The target is a polyketide cyclase from Pseudomonadota.

Target sequence: MIVHTTITVPLASALAFAQEPENFSQWAAGLARSLRRTERGWIADTPAGEAVVRFSAPNEHGVLDHWVRVAGRPEIYVPLRMIANGDGTEVELILYRQPEMSDADFEHDAELVRRDLATLKQVLEGRQ

Starting minibinder sequence: SEKERQIIEKIIRLIDILIKLIKAYIEVIESGKASEEVIEAYQRQINQVIKEIKEAIEELKKAQ

Predicted starting complex, target first:
């Protein structure tokens, strides 16, 4: 499932904000609330246990991916793109369905992601 | 039908996303500065959007 939003902020400004892991908690509600930097990298708490979170290296190309690893579970890949849309930014997230998820669980996750992207839009547009 | 209209609107949105992704990917390639990881990330995103367009077309065929 592709989840997306259009932001009226220029790409360079949107990317500068979103590529800082410390800013993740300002717009992403779930995992980001417990996100913290440690000597082992970025760590977060989940119902399934402690997660190690890896982010894409900083870049100017709008690649803002992250990977979530919990011991004993498959790694979850969360691809996020910011690309130019005229004078603004198009944000695109791929939400992958996990094999064991019911339709209701997947739709609930999609709703949470839509909410997070709406918050990102509000935060970025409110900074102007 | 309402179901068919919703599927067609989904396809239109995915095509618009795909066009923007391809334009961004071309700029990434032409920069000559993108890492292999960045190039591969764009290829994965484009391929996933193409896959979802194909799946939506199959949904439309079944709804007809």
């Amino acid at each position: 499932m592709i989840v997306h939003t259009t932001i009226t902020v220029p790409l360079a400004s949107a990317l500068a904000f979103a590529q800082e892991p410390e800013n993740f908690s300002q717009w992403a509600a779930g995992l980001a609330r417990s996100l913290r930097r440690t000597e082992r990298g970025w760590i977060a708490d989940t119902p399934a246990g402690e997660a190690v979170v890896r982010f894409s290296a900083p870049n100017e190309h709008g690649v803002l991916d992250h990977w979530v690893r919990v011991a004993g579970r498959p790694e979850i890949y969360v691809p996020l793109r910011m690309i130019a849309n005229g004078d603004g930014t198009e944000v695109e997230l791929i939400l992958y369905r996990q094999p064991e998820m019911s339709d209701a669980d997947f739709e609930h996750d999609a709703e949470l992601v839509r909410r997070d992207l709406a918050t990102l839009k509000q935060v970025l547009e409110g900074r102007q | 039908s309402e179901k068919e209209r919703q599927i067609i609107e989904k396809i239109i949105r995915l095509i618009d996303i795909l066009i923007k992704l391809i334009k961004a990917y071309i700029e990434v390639i032409e920069s000559g500065k993108a890492s292999e990881e960045v190039i591969e990330a764009y290829q994965r995103q484009i391929n996933q959007v193409i896959k979802e367009i194909k799946e939506a077309i199959e949904e439309l065929k079944k709804a007809q």

All structures and binding effects here are model predictions, so experiments could tell a different story.

## Step 1: Q45M

Gln45, in the binder's second helix, lies against the target's Arg81 and Ile94. By the model's reckoning, the Q45M variant is a stronger binder than the starting design, and it becomes the incumbent. Methionine keeps both contacts and adds the target's Pro79 and Glu92. A flexible, nonpolar side chain probably suits this strand surface, where even the charged residues offer hydrocarbon stems to rest on.

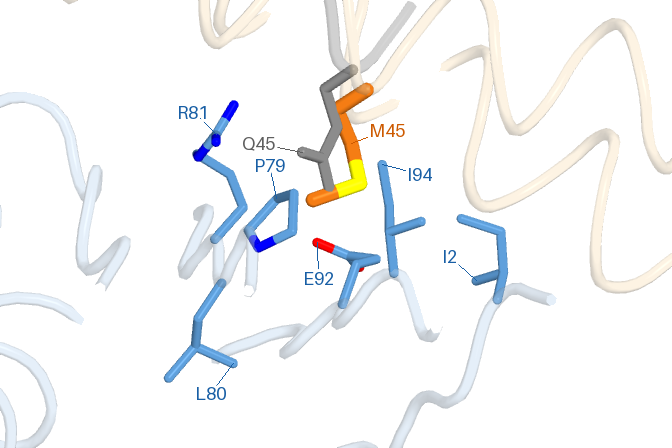
Q45M, with the old side chain gray, the new one orange, and target residues including Pro79, Arg81, Glu92 and Ile94 blue. Only one of the repeated predictions is pictured each time, with dashes for its possible hydrogen bonds; the description keeps to bonds found in a majority of the models.

## Step 2: Y42L

The binder's Tyr42 touches the target's His61, Val63, Arg81 and Ile83, and hydrogen bonds to the His61 backbone. As a variant of the incumbent, Y42L is predicted to be a far weaker binder and is discarded. Leucine only grazes Arg81, and the binder's Arg44 ends up near that same positive residue. Leucine apparently cannot replace the ring's reach and the hydroxyl's hydrogen bond, though losing both together hides which matters more.

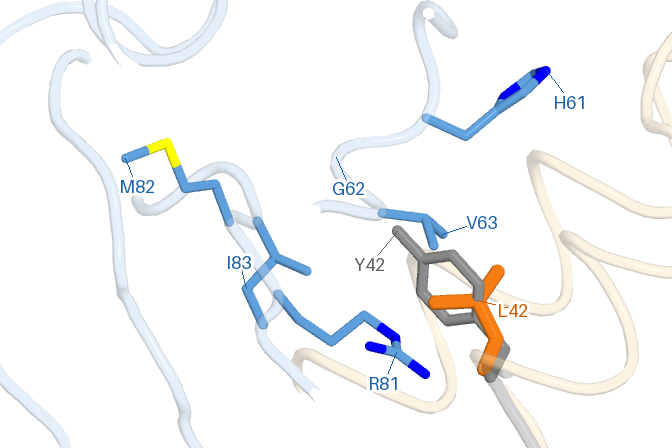
Y42L beside the target's His61, Val63, Arg81 and Ile83.

## Step 3: K54N

Lys54, in the binder's second helix, has no lasting contact with the target. In the model, K54N appears to be neutral, so the incumbent stays. Asparagine makes no lasting contact either, which likely explains why losing the charge matters so little.

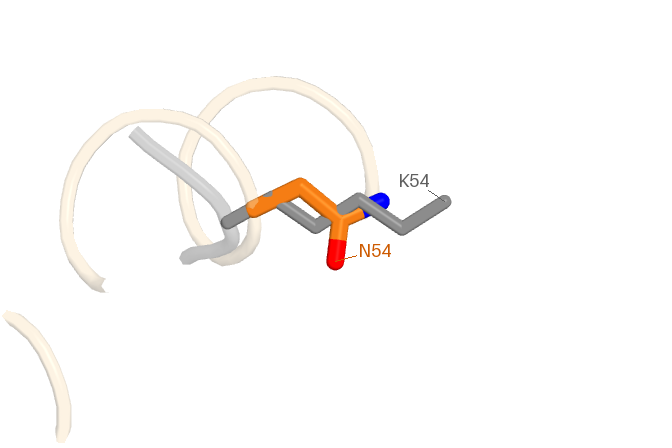
K54N, with no target residue near enough to be drawn.

## Step 4: Q48E

The binder's Gln48 rests against the target's Ile2 and Ile94. The Q48E variant should bind about as tightly as the incumbent, according to the prediction, and is not kept. Glutamate touches the same two isoleucines. It is nearly the same shape as glutamine, so the fit seems to survive the added negative charge.

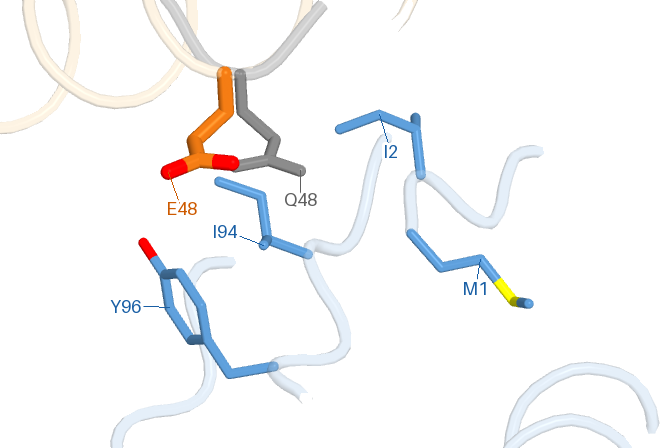
Q48E near the target's Met1, Ile2, Ile94 and Tyr96.

## Step 5: A41S

Ala41, in the binder's second helix, touches the target's Val63 and hydrogen bonds to Arg81 through its own backbone. By the model's reckoning, the A41S variant is as good a binder as the incumbent, which stays in place. Serine keeps those interactions and adds hydrogen bonds to the target's Asp65 and Arg81. These may do little more than replace bonds that the same groups would otherwise make with water.

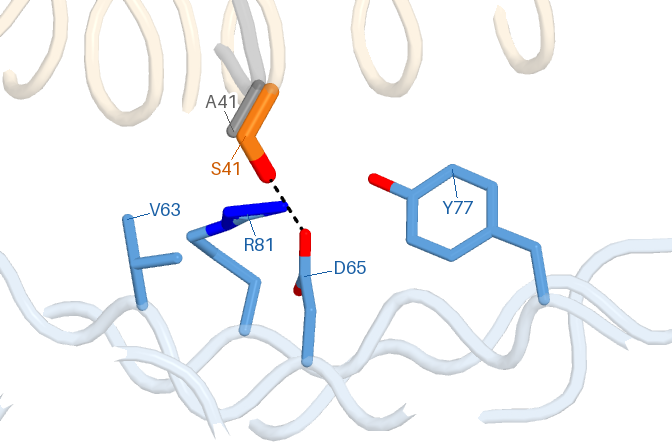
A41S among the target's Val63, Asp65, Tyr77 and Arg81.

## Step 6: V49A

The binder's Val49 sits against the target's Ile2. As a variant of the incumbent, V49A is predicted to be a stronger binder, and it is carried forward alongside Q45M. Alanine only brushes Ile2, so added contact does not explain the gain. Perhaps the smaller side chain lets the helix settle more comfortably against the target, and alanine also favors a helix more than β-branched valine does.

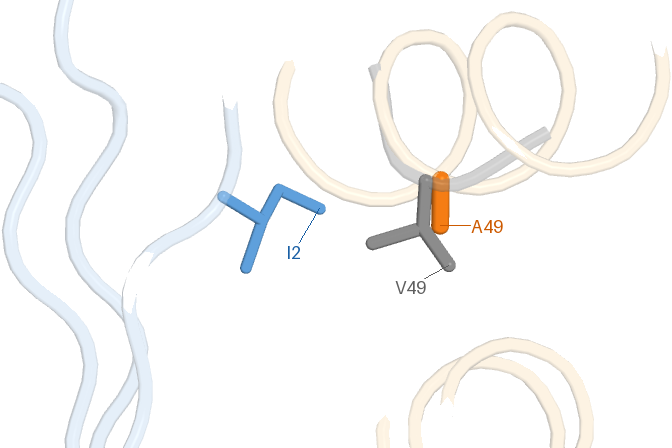
V49A next to the target's Ile2.

## Step 7: A41Y

The binder's Ala41 has its methyl group against the target's Val63 and its backbone bonded to Arg81. In the model, A41Y appears to compromise binding severely, and it is dropped. Tyrosine keeps the backbone bond and touches the target's Val63, Asp65, Trp67 and Arg81. However, the binder's Val38 loses the target's Asn59, and the binder's Arg44 loses its hydrogen bond to Tyr77. Since serine is tolerated, the likely problem is bulk that pushes neighboring contacts out of place.

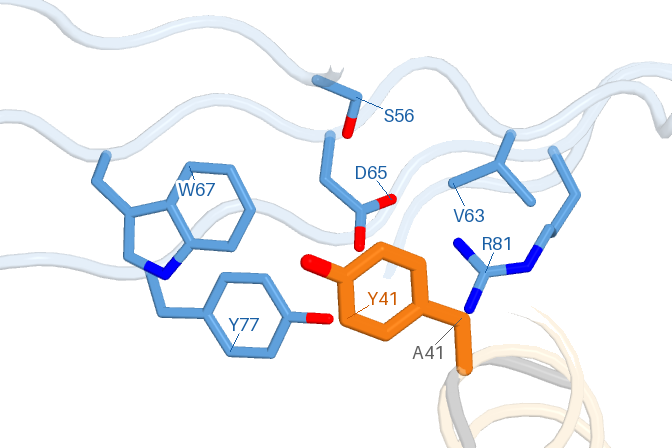
A41Y with the target's Val63, Asp65, Trp67, Tyr77 and Arg81.

## Step 8: E52F

The binder's Glu52 lies against the target's Met1 and Ile2 and hydrogen bonds to the backbone of both. The E52F variant is expected to bind as well as the incumbent and is not adopted. Phenylalanine gives up the hydrogen bonds but touches Met1, Ile2 and Ile94.

Elsewhere, the binder's Leu14 and Ile17 gain contact with the target's Ile2, and its Arg44 forms a salt bridge with Asp65. The binder's Leu21, Met45 and Gln48 lose the target's Ile83, Glu92 and Ile2, respectively. The gains and losses plausibly cancel.

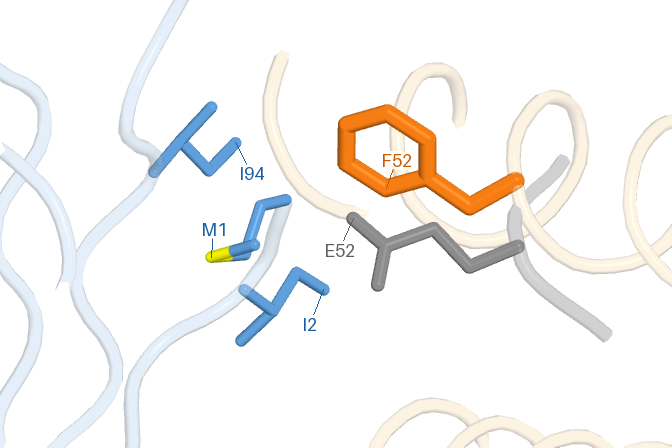
E52F beside the target's Met1, Ile2 and Ile94.

## Step 9: V38I

Val38, early in the binder's second helix, meets a target loop at Asn59, His61 and Val63. By the model's reckoning, the V38I variant binds about as well as the incumbent, so valine remains. Isoleucine touches the same three residues, suggesting that there is room for an extra carbon but little for it to gain.

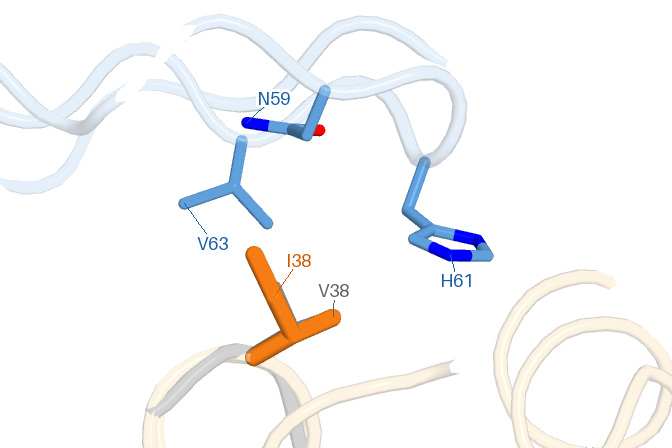
V38I against the target's Asn59, His61 and Val63.

## Step 10: A49K

The binder's Ala49 makes only glancing contact with the target's Ile2. As a variant of the incumbent, A49K is predicted to be a much weaker binder and is set aside. Lysine leans on Ile2 and forms a salt bridge with the target's Glu92, while the binder's Ile17 trades the target's His4 for Glu90. The salt bridge probably cannot repay the cost of fitting a long, charged side chain where even valine does worse than alanine.

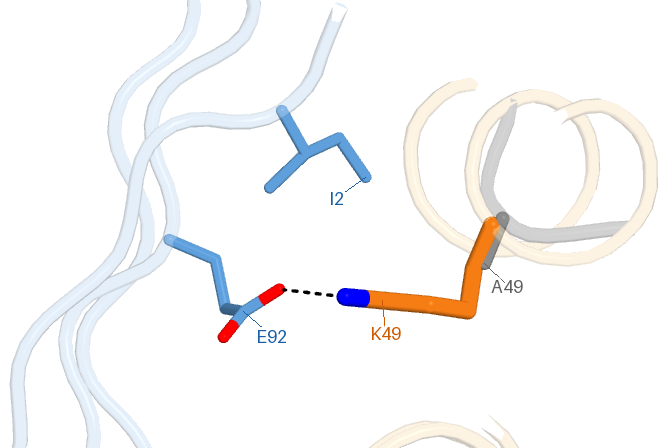
A49K with the target's Ile2 and Glu92.

## Step 11: M45Y

The binder's Met45 spans the target's Pro79, Arg81, Glu92 and Ile94. In the model, M45Y appears to weaken binding, and methionine stays. Tyrosine touches all four and hydrogen bonds to the backbone of the target's Glu92 and Leu93. Meanwhile, the binder's Tyr42 loses the target's Ile83, and the binder's Gln48 loses Ile2. The rigid ring seems to fit at its neighbors' expense, whereas methionine can bend to the surface.

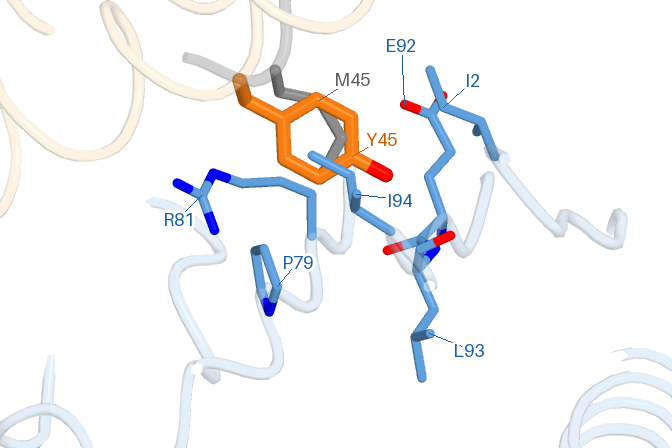
M45Y among the target's Pro79, Arg81, Glu92, Leu93 and Ile94.

## Step 12: M45E

This mutation also replaces the binder's Met45, with its contacts to the target's Pro79, Arg81, Glu92 and Ile94. The M45E variant is expected to bind less tightly than the incumbent and is not kept. Glutamate touches Arg81 and Ile94 and forms a salt bridge with the arginine, but it loses Pro79 and brings its negative charge close to Glu92. Repulsion and reduced nonpolar contact likely outweigh the new charge pair.

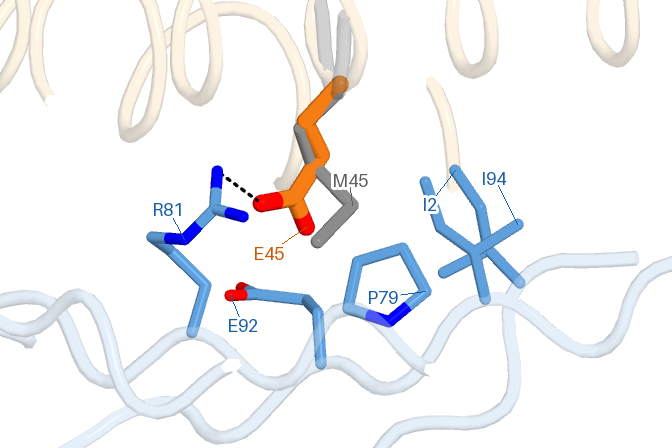
M45E near the target's Pro79, Arg81, Glu92 and Ile94.

## Step 13: K33N

Lys33, in the loop between the binder's helices, just skims the target's Glu60. By the model's reckoning, the K33N variant is as good a binder as the incumbent, and lysine is retained. Asparagine hydrogen bonds to the target's Glu60 and His61, but the binder's Ala34 loses its contact with His61. This looks like an even exchange at the edge of the interface.

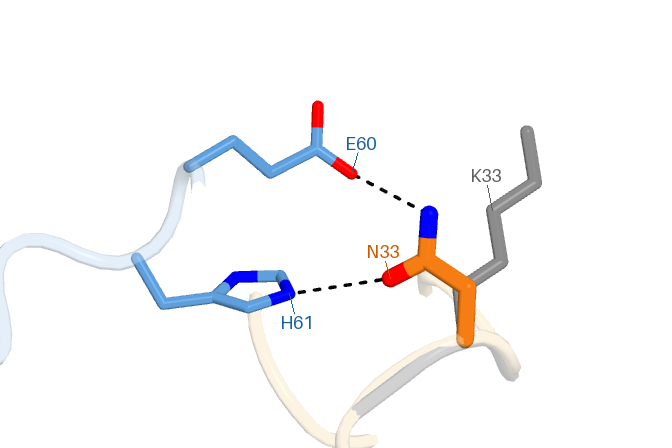
K33N beside the target's Glu60 and His61.

## Step 14: A49E

The binder's Ala49 lies at the limit of contact with the target's Ile2. As a variant of the incumbent, A49E is predicted to be a weaker binder, so alanine stays. Glutamate reaches Ile2 but sits near the like charge of the target's Glu92. Repulsion may contribute, yet lysine fares poorly with the opposite charge, so size is the simplest explanation that covers valine, lysine and glutamate.

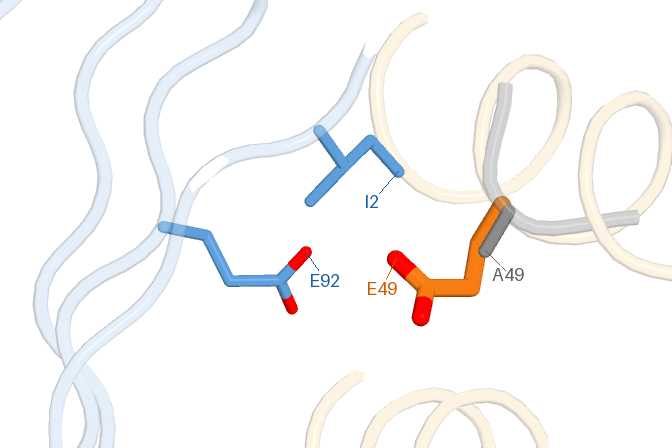
A49E with the target's Ile2 and Glu92.

## Step 15: E52D

The binder's Glu52 touches the target's Met1 and Ile2, with a hydrogen bond to the backbone of each. In the model, E52D appears to boost binding, and it joins Q45M and V49A in the incumbent. Aspartate keeps only the contact with Met1 and the bond to the Ile2 backbone, so the contacts alone do not explain the gain. One possibility is that a shorter side chain makes that bond with better geometry and less loss of flexibility.

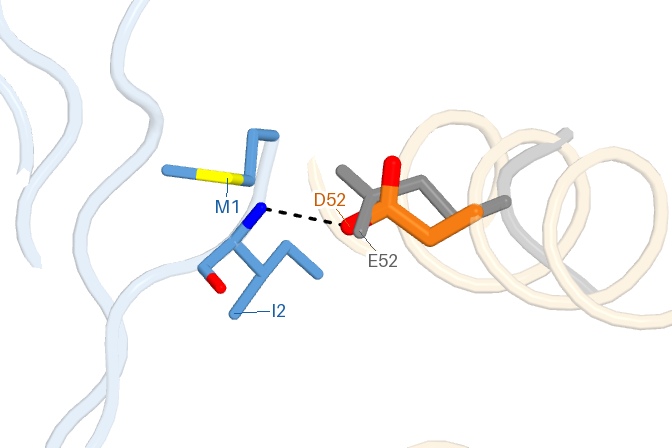
E52D next to the target's Met1 and Ile2.

## Step 16: Q48R

The binder's Gln48 lies across the target's Ile2 and Ile94. The Q48R variant is expected to bind less tightly than the incumbent and is discarded. Arginine touches the same pair, so the contacts offer no clear cause. Given that glutamate is tolerated, arginine's greater length or its positive charge may suit this nonpolar patch poorly.

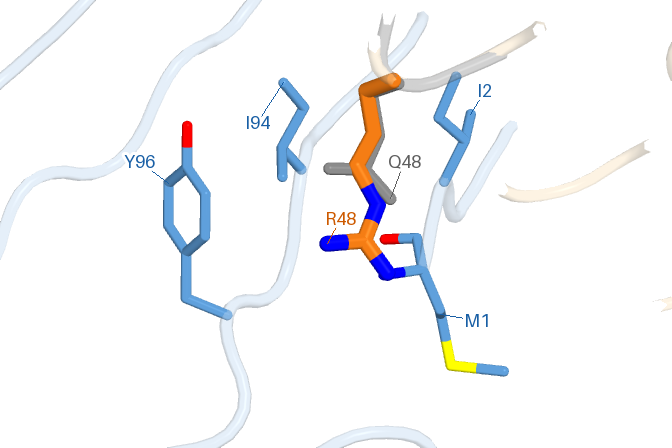
Q48R near the target's Met1, Ile2, Ile94 and Tyr96.

## The best design and what the target wants

The best design carries Q45M, V49A and E52D. It is predicted to bind far better than the starting design, and the model is confident in its interface.

Final sequence: SEKERQIIEKIIRLIDILIKLIKAYIEVIESGKASEEVIEAYQRMINQAIKDIKEAIEELKKAQ

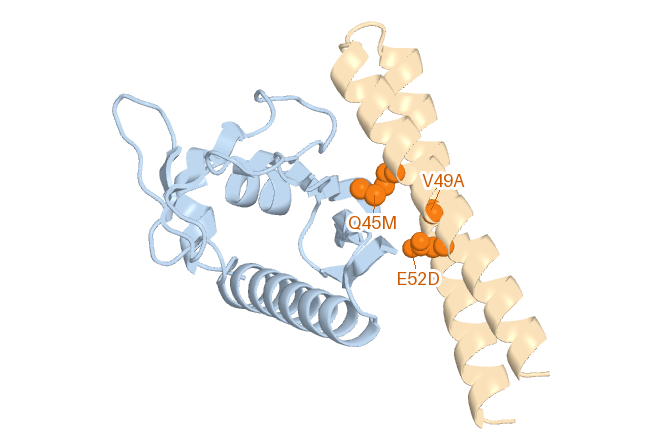
The whole final complex, with the target pale blue, the binder pale orange, and the side chains changed from the start as orange spheres.

The predictions favor a binder whose second helix fits closely along the target's strands and neighboring loop. Position 42 does well with tyrosine, which bridges the target's His61, Val63, Arg81 and Ile83 and bonds to the His61 backbone. Position 45 favors flexible, nonpolar methionine, which in the final design covers the target's Ile2, Pro79, Arg81, Glu92 and Ile94. Positions 41 and 49 call for small side chains: alanine or serine at 41, and alanine at 49.

At binder position 52, the model prefers a short aspartate bonded to the target's Ile2 backbone. Glutamine or glutamate serves at 48, and valine or isoleucine at 38. Ile17, Lys20, Leu21, Ala24 and Val28 in the binder's first helix also meet the target, as do Ala34 in the loop and Arg44 in the second helix, but none of these is varied.

The predictions argue against leucine at 42, bulk at 41, long charged side chains at 49, tyrosine or glutamate at 45, and arginine at 48. None of the mutations that add a hydrogen bond or salt bridge improves predicted binding, so on this target a side chain's fit seems to count for more than an extra polar partner.